# Editing a minibinder against a bacterial putative acetyltransferase

The target is a putative acetyltransferase from bacteria.

Target sequence: MKIRNAEIADLDAVLVLSEQIGMLHFENAPLAFKKPSAADKPFWLNVLNDESTLFLLAETERQVVGFLTATITKNETIPFIVSCPICCIRTIVVDEKHRASGIGTKLMSACERWAKSQGAEQIRLEVMAFNQSAQQFYQQLGFQDQSHIMCRHLNSTDLTR

Starting minibinder: PKVKIFKEKGKTIVRVEYDDGLVIYYTAKSVKVERDENGNLWAYFVTKSSRLRLQIKEAKIEN

A model of the two together, with the target as the first chain:
């Protein structure tokens, strides 16, 4: 198995994989996520061209079986927020036919080494509340909850005490 | 880690192999290998999204 930079030529493979995670999110959180669509192609092309985004692929037997995207953020303006560089994982996906084969662990390990090389002192990610298997995977890698994003529907206005 | 630098389809590739067996292939716009004042070997390379500075065990350069 090979970890490498993504290239523009990888766009079709990225779209196949992104559709899997996109459908999972739509099926489980349709109030937050749209169904995958043709608009996904220009989005991922922009990410592939973005000079501030790490884009790593996992490849086995000449097939792309996973990818990871990440950025480095650094607070330089807010006095009560830490100013050290932070690696933010934006997307990690492993092909559904190749899960439980260590691909996610290798992608994460490569991201951690990159983040350290960039001076990052922590790695952050967001995981949807419905996705318990992903949460368990991150917990086994040593991630801990730092915050919660909570939502409430606003079209329910008849609240009784 | 061990570094191998080579050309593939007109692109410079930096292959980084870590002691635990992790191997990463970077497409680099530029790469430089040098020793510091203490004799430590360093690879400096620029990818699309990053400037990387790695202390390395060895480097092989192929044309």
């Amino acid at each position: 198995m090979k970890i490498r930079n993504a290239e523009i030529a990888d766009l079709d493979a990225v779209l196949v994989l992104s559709e899997q995670i996109g459908m999972l999110h739509f099926e489980n959180a349709p109030l937050a996520f749209k169904k995958p669509s043709a608009a996904d192609k220009p989005f991922w092309l922009n990410v592939l061209n973005d000079e501030s985004t790490l884009f790593l692929l996992a490849e086995t037997e000449r097939q792309v079986v996973g990818f990871l995207t990440a950025t480095i953020t650094k607070n330089e303006t807010i006095p009560f927020i830490v100013s050290c560089p932070i690696c933010c994982i934006r997307t990690i996906v492993v092909d559904e036919k190749h899960r439980a084969s260590g691909i996610g662990t290798k992608l994460m390990s490569a991201c951690e080494r990159w983040a350290k090389s960039q001076g990052a002192e922590q790695i952050r990610l967001e995981v949807m509340a419905f996705n318990q298997s992903a949460q368990q995977f991150y917990q086994q890698l040593g991630f801990q909850d730092q915050s919660h994003i909570m939502c409430r529907h606003l079209n329910s206005t008849d609240l009784t005490r | 880690p061990k570094v191998k630098i080579f050309k593939e389809k007109g692109k410079t590739i930096v292959r980084v192999e870590y002691d635990d067996g992790l191997v990463i292939y970077y497409t680099a716009k530029s790469v430089k290998v040098e020793r510091d004042e203490n004799g430590n070997l360093w690879a400096y390379f620029v990818t699309k999204s990053s400037r990387l500075r790695l202390q390395i065990k060895e480097a092989k350069i192929e044309n």

All structures here are computed, and every statement about binding comes from a prediction about the interface, not from a measurement.

## Trial 1: Y18F

Binder Tyr18, on the second strand, rests against Arg113 in a target helix. The Y18F edit removes its hydroxyl group.

Predicted binding is essentially unchanged, and the starting sequence remains the working design. Phe18 meets the same arginine, which suggests that the ring makes this contact and the hydroxyl adds little.

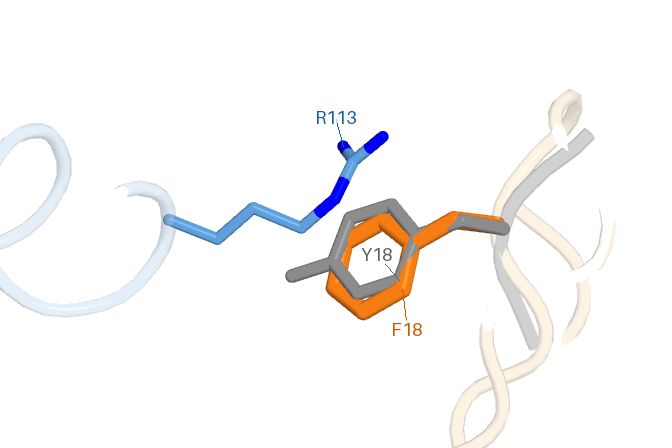
Y18F beside target Arg113, with the old side chain in gray, the new one in orange and target residues in blue. Only one of the repeated predictions is pictured each time, with dashes for its possible hydrogen bonds; the discussion ignores those that don't recur across predictions.

## Trial 2: L22F

Leu22, on the binder's third strand, lies against the target's helical Ser109 and Ala110. L22F puts an aromatic ring there.

The modelled interaction gets weaker, so leucine stays. Phe22 keeps these contacts and also reaches target Lys106 and Arg113, but binder Ile24 loses touch with target Ile3. The larger side chain may gain its reach by disturbing the fit next door.

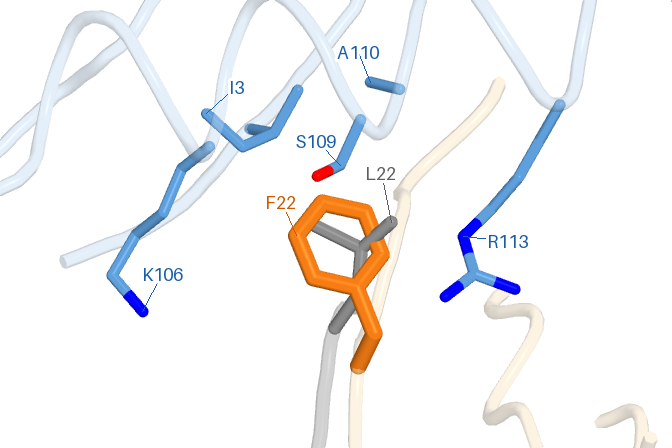
L22F with target Ile3, Lys106, Ser109, Ala110 and Arg113.

## Trial 3: T27Q and S49H

Binder Thr27, on the third strand, hydrogen-bonds to target Glu7 and, through its backbone, to target Asn5. Ser49, in a binder loop, touches target Glu51 and hydrogen-bonds to the backbone of target Thr53. T27Q and S49H enlarge both residues.

The pair brings a predicted loss and is dropped. Gln27 keeps the bond to Asn5 but not the one to Glu7. His49 bonds to the target backbone at Asp50 and Thr53 and leans on Thr53 and Leu54, while binder Lys29 gains a salt bridge to target Glu51. These additions apparently fail to offset the cost, which could come from either edit.

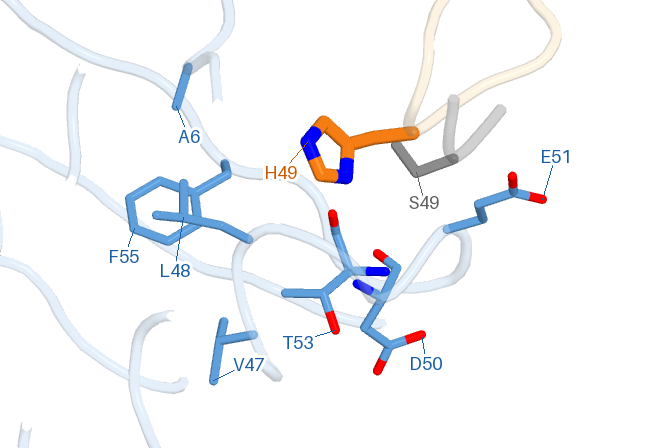
S49H with nearby target residues, including Asp50, Glu51 and Thr53.

## Trial 4: L22I

L22I exchanges the binder leucine beside target Ser109 and Ala110 for its isomer, moving the branch closer to the backbone.

The result is a far poorer predicted binder, and the edit is discarded. The model cannot place this variant on the target with confidence, so there are no contacts to explain the loss. With both isoleucine and phenylalanine faring worse than leucine, hydrophobicity alone seems insufficient here.

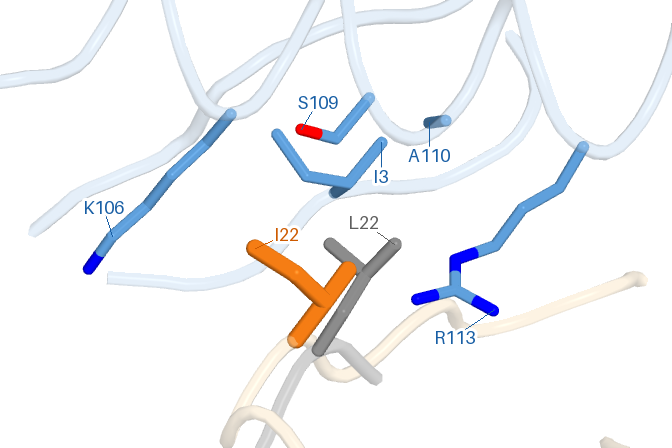
L22I near target Ser109, Ala110 and Arg113.

## Trial 5: K11R

Lys11, on the binder's second strand, forms a salt bridge with target Glu7. K11R keeps the positive charge but spreads it over a guanidinium group.

The prediction hardly moves, and Lys11 is retained. Arg11 only grazes Glu7, so the original salt bridge probably contributes little.

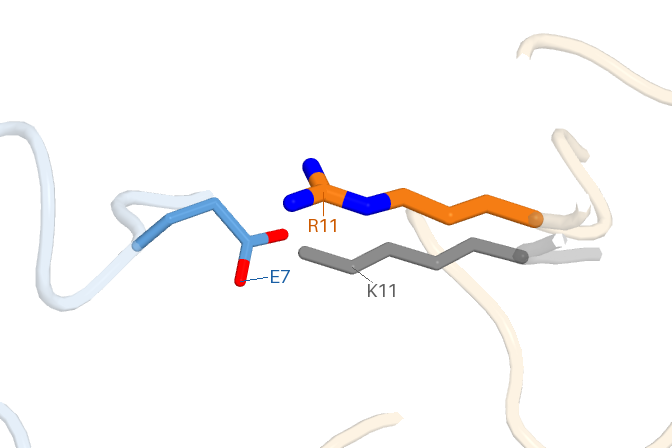
K11R beside target Glu7.

## Trial 6: I24L

Binder Ile24, on the third strand, sits against Ile3 in a target strand and Ala110 in a target helix. I24L alters its shape without changing its size.

A large predicted loss follows, and isoleucine stays. Leu24 touches the same residues, so the contacts do not explain the drop. Isoleucine's preference for strands, or its exact fit between these nonpolar partners, may be what matters.

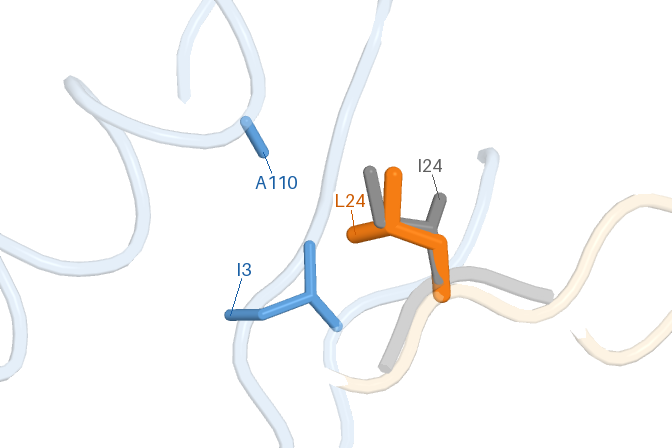
I24L with target Ile3 and Ala110.

## Trial 7: S49R and R51H

S49R puts a long, charged side chain on the binder's loop serine, which contacts target Glu51 and Thr53. R51H changes a residue on the binder's sixth strand whose backbone hydrogen-bonds to target Gln118.

The modelled interaction becomes much weaker, and neither edit is kept. No reliable arrangement of the complex emerges. Arginine might be too bulky for position 49 despite the acidic target residues nearby, but its effect cannot be separated from that of His51.

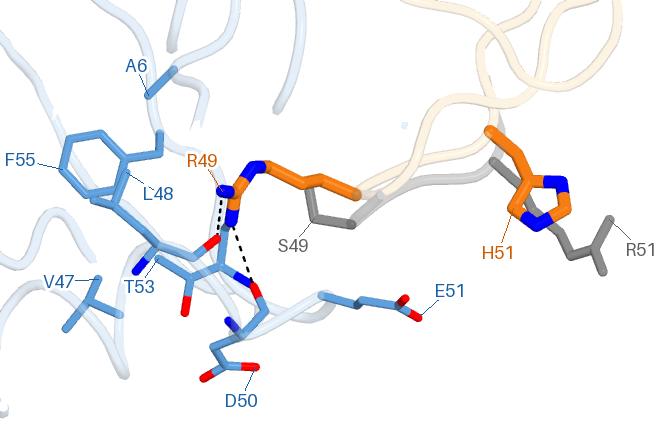
S49R and R51H, with target residues including Asp50, Glu51 and Thr53.

## Trial 8: K48F

Lys48, in the binder loop, makes only glancing contact with target Leu48, Asn49 and Glu51. K48F trades its charge for an aromatic ring.

The variant is about as good a predicted binder as the working design, which stands. Phe48 settles against target Asn49, Asp50 and Glu51. This polar patch probably offers a hydrophobic ring little reward for the closer contact.

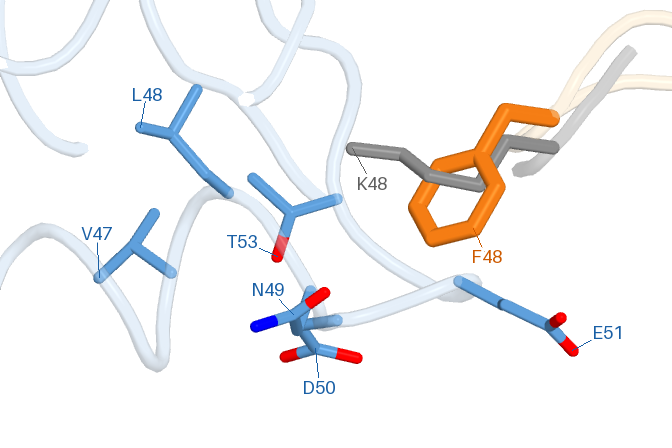
K48F near target Leu48, Asn49, Asp50 and Glu51.

## Trial 9: S49P

S49P replaces the binder serine that touches target Glu51 and bonds to the Thr53 backbone. Proline has no hydroxyl, and its ring restricts the backbone.

This edit gives a predicted gain and enters the working design. Pro49 nestles against target Ser52, Thr53, Leu54 and Trp114. Around it, binder Lys29 forms a salt bridge with target Glu51, and binder Thr47 and Ser50 gain hydrogen bonds to target Asn5 and Gln118, respectively. The compact ring probably suits the partly nonpolar surface, and may also hold the loop in a shape that positions its neighbours.

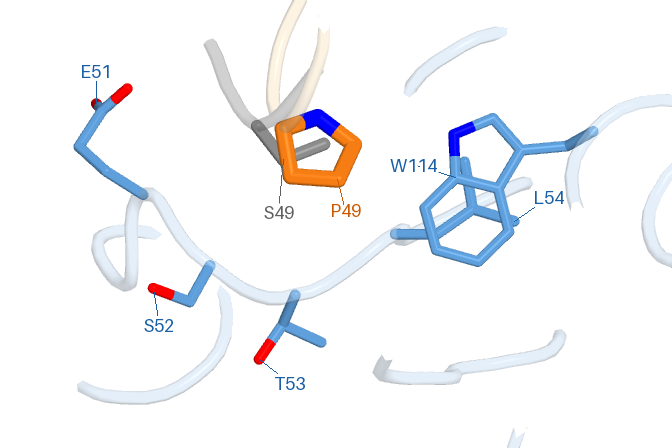
S49P with target Glu51, Ser52, Thr53, Leu54 and Trp114.

## Trial 10: R51I

Binder Arg51 reaches target Gln118 through a backbone hydrogen bond. R51I substitutes a shorter, uncharged side chain.

There is no appreciable predicted change, and arginine remains. Ile51 makes the same bond, as expected of a contact that does not use the side chain.

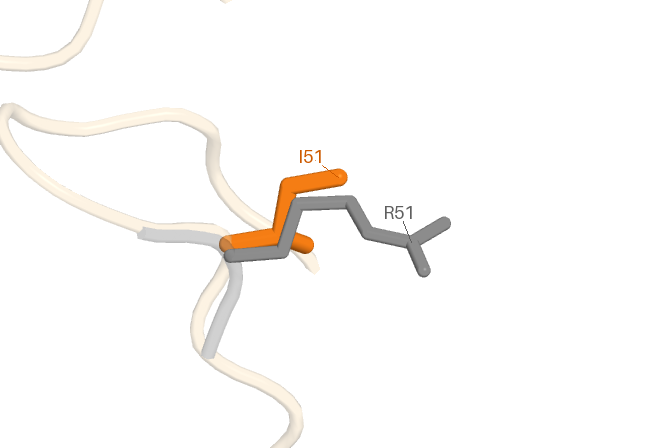
R51I, with no target residue close enough to be drawn.

## Trial 11: V23R and Y25V

Both edits fall on the binder's third strand. Val23 just brushes target Ile3. Tyr25 lies against target Lys2 and Arg4 while its backbone pairs with that of target Ile3 and Asn5. V23R lengthens the first side chain and Y25V shortens the second.

Together they make a poorer predicted binder and are set aside. Arg23 touches Lys2 and adds backbone pairing with Ile3. Val25 preserves its own pairing and the Lys2 contact but no longer reaches Arg4, and binder Ser50 loses its bond to target Gln118. Removing a ring from basic target residues could be costly, as could adding positive charge beside them; the trial cannot distinguish these possibilities.

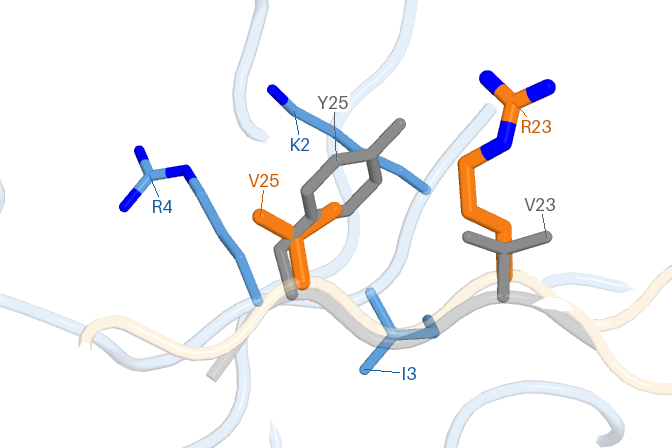
Y25V and V23R with target Lys2, Ile3 and Arg4.

## Trial 12: L22T and L52I

L22T puts a smaller, polar residue in place of the binder leucine against target Ser109 and Ala110. L52I alters a residue on the binder's sixth strand that only skims target Ser117 and Gln118.

The modelled interaction gets stronger, and both edits join Pro49 in the working design. Thr22 contacts target Ser109 and Arg113, while Ile52 remains marginal, now also grazing target Trp114. Binder Ser50 lies closer against Trp114 and Gln118 but loses its hydrogen bond to the latter.

Threonine may suit its polar neighbours better than the larger hydrophobic residues do, though neither edit is tested alone. It branches near the backbone as isoleucine does, so branching alone is unlikely to explain the L22I loss. The contact between binder Ile24 and target Ile3 also disappears here, which weakens it as an explanation for L22F.

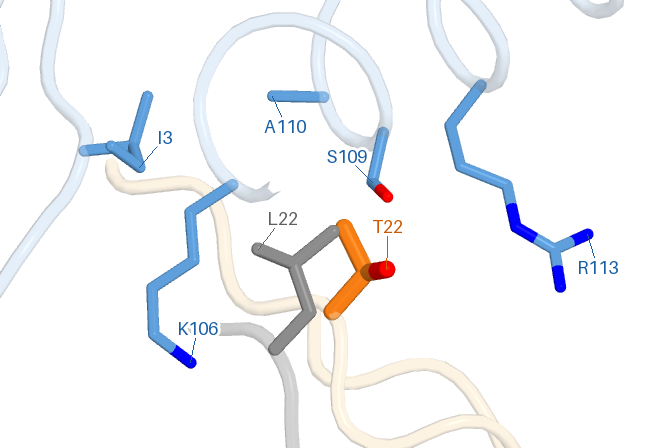
L22T with target Ile3, Lys106, Ser109, Ala110 and Arg113.

## Trial 13: S50Y and R51M

Binder Ser50, on the sixth strand, hydrogen-bonds to target Trp114 and fits against both it and Gln118. Binder Arg51 bonds to Gln118 through its backbone. S50Y and R51M change these neighbours together.

The predicted loss is large, and the working design keeps both original residues. The model finds no convincing placement for the binder. Since position 51 tolerates isoleucine, crowding by Tyr50 is the likelier cause, although the edit is not isolated.

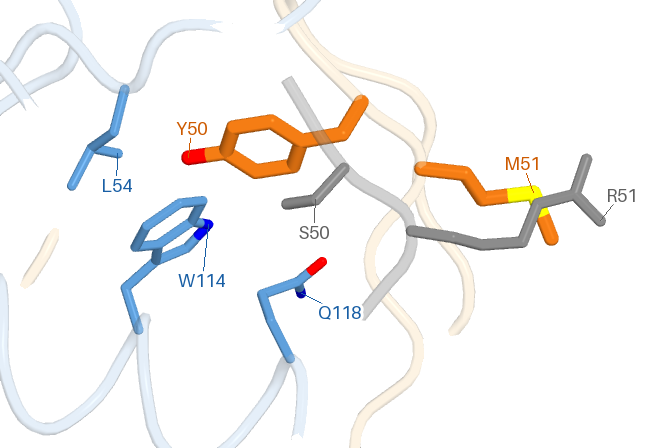
S50Y and R51M with target Leu54, Trp114 and Gln118.

## Trial 14: Y26F

Tyr26, on the binder's third strand, lightly touches target Asn5 and Trp114. Y26F removes its hydroxyl.

Predicted binding weakens sharply, so tyrosine stays. Phe26 still grazes Asn5 but not Trp114, and binder Ser50 loses its close fit against that tryptophan. These modest changes do not fully explain the drop, but the hydroxyl may help organize the binder around Trp114.

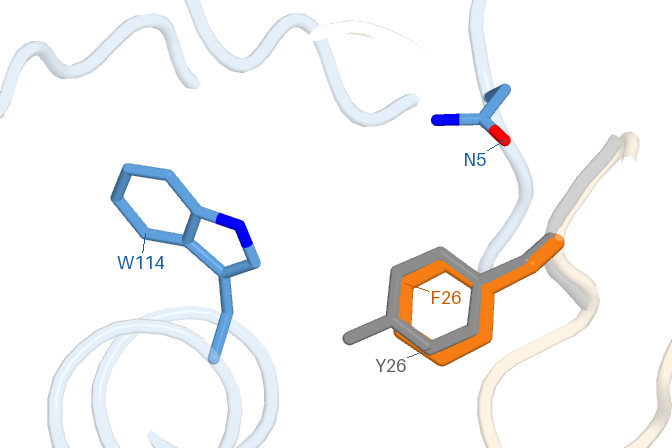
Y26F with target Asn5 and Trp114.

## Trial 15: P49S

Binder Pro49 sits against target Ser52, Thr53, Leu54 and Trp114. P49S restores the original serine, now with Thr22 and Ile52 present.

The reversal yields a much poorer predicted binder, and proline is retained. Ser49 returns to target Glu51 and the Thr53 backbone. The binder also loses the Lys29 salt bridge, the Thr47 bond to target Asn5 and the snug fit of Ser50 against Trp114. This supports the inference that proline organizes the surrounding interface.

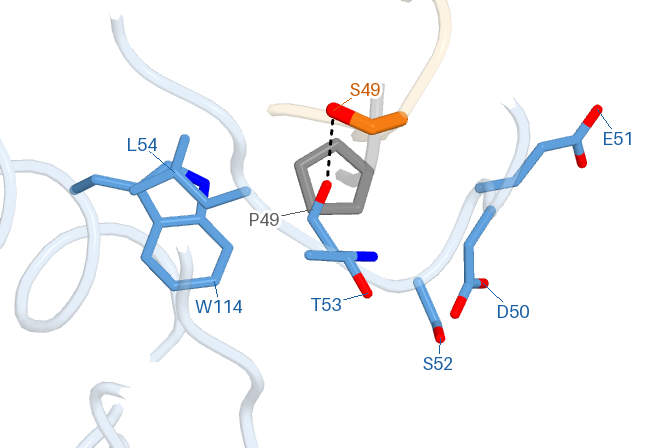
P49S with target residues Asp50 through Leu54 and Trp114.

## Trial 16: K29A

Lys29, on the binder's fourth strand, forms a salt bridge with target Glu51. K29A cuts the side chain back to a methyl group.

The modelled interaction holds about level, and the working design is unchanged. Ala29 has no consistent contact with the target. The salt bridge therefore seems to accompany the benefit of Pro49 without accounting for it.

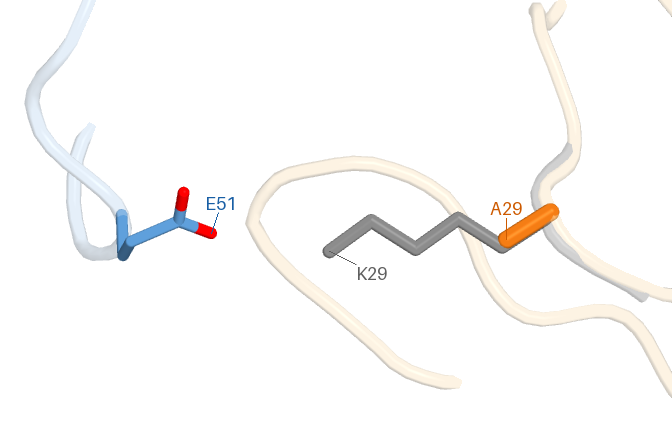
K29A beside target Glu51.

## The resulting design

The best design is the one from trial 12, carrying L22T, S49P and L52I. It is a far better predicted binder than the starting sequence, and its interface is modelled with confidence.

Final sequence: PKVKIFKEKGKTIVRVEYDDGTVIYYTAKSVKVERDENGNLWAYFVTKPSRIRLQIKEAKIEN

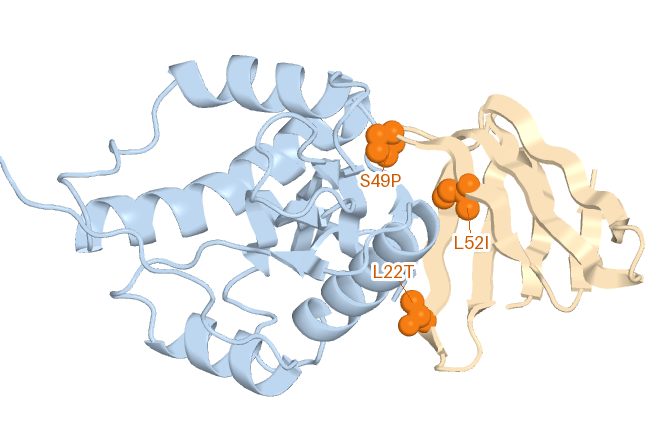
The whole final complex, with the target in pale blue, the binder in pale orange and side chains that differ from the start as orange spheres.

## What this target wants from a binder

The predictions favor a binder strand that pairs with the target backbone at Ile3 and Asn5. On that strand, they favor isoleucine at position 24 against target Ala110 and tyrosine at 26 near target Trp114. Tyr25, against target Lys2 and Arg4, and Thr27, bonded to Asn5, are also worth keeping, though each is changed only in a paired edit.

In the binder loop, the best-supported choice is proline at 49, against target residues 52 to 54 and Trp114. A small hydrogen-bonding residue appears to suit position 50. Facing target Ser109 and Arg113, the predictions favor threonine at binder position 22, at least together with Ile52. Binder position 18 accepts either tyrosine or phenylalanine against Arg113, and the salt bridge from binder Asp20 to that arginine goes untested.

Binder positions 11, 29, 48 and 51 tolerate the single substitutions tried, and neither lysine salt bridge appears essential. The predictions argue against phenylalanine or isoleucine at 22, leucine at 24, phenylalanine at 26 and, less certainly, bulky residues at 49 or 50. On this surface, a seemingly conservative edit can cause a large predicted loss, and extra contact does not ensure a predicted gain.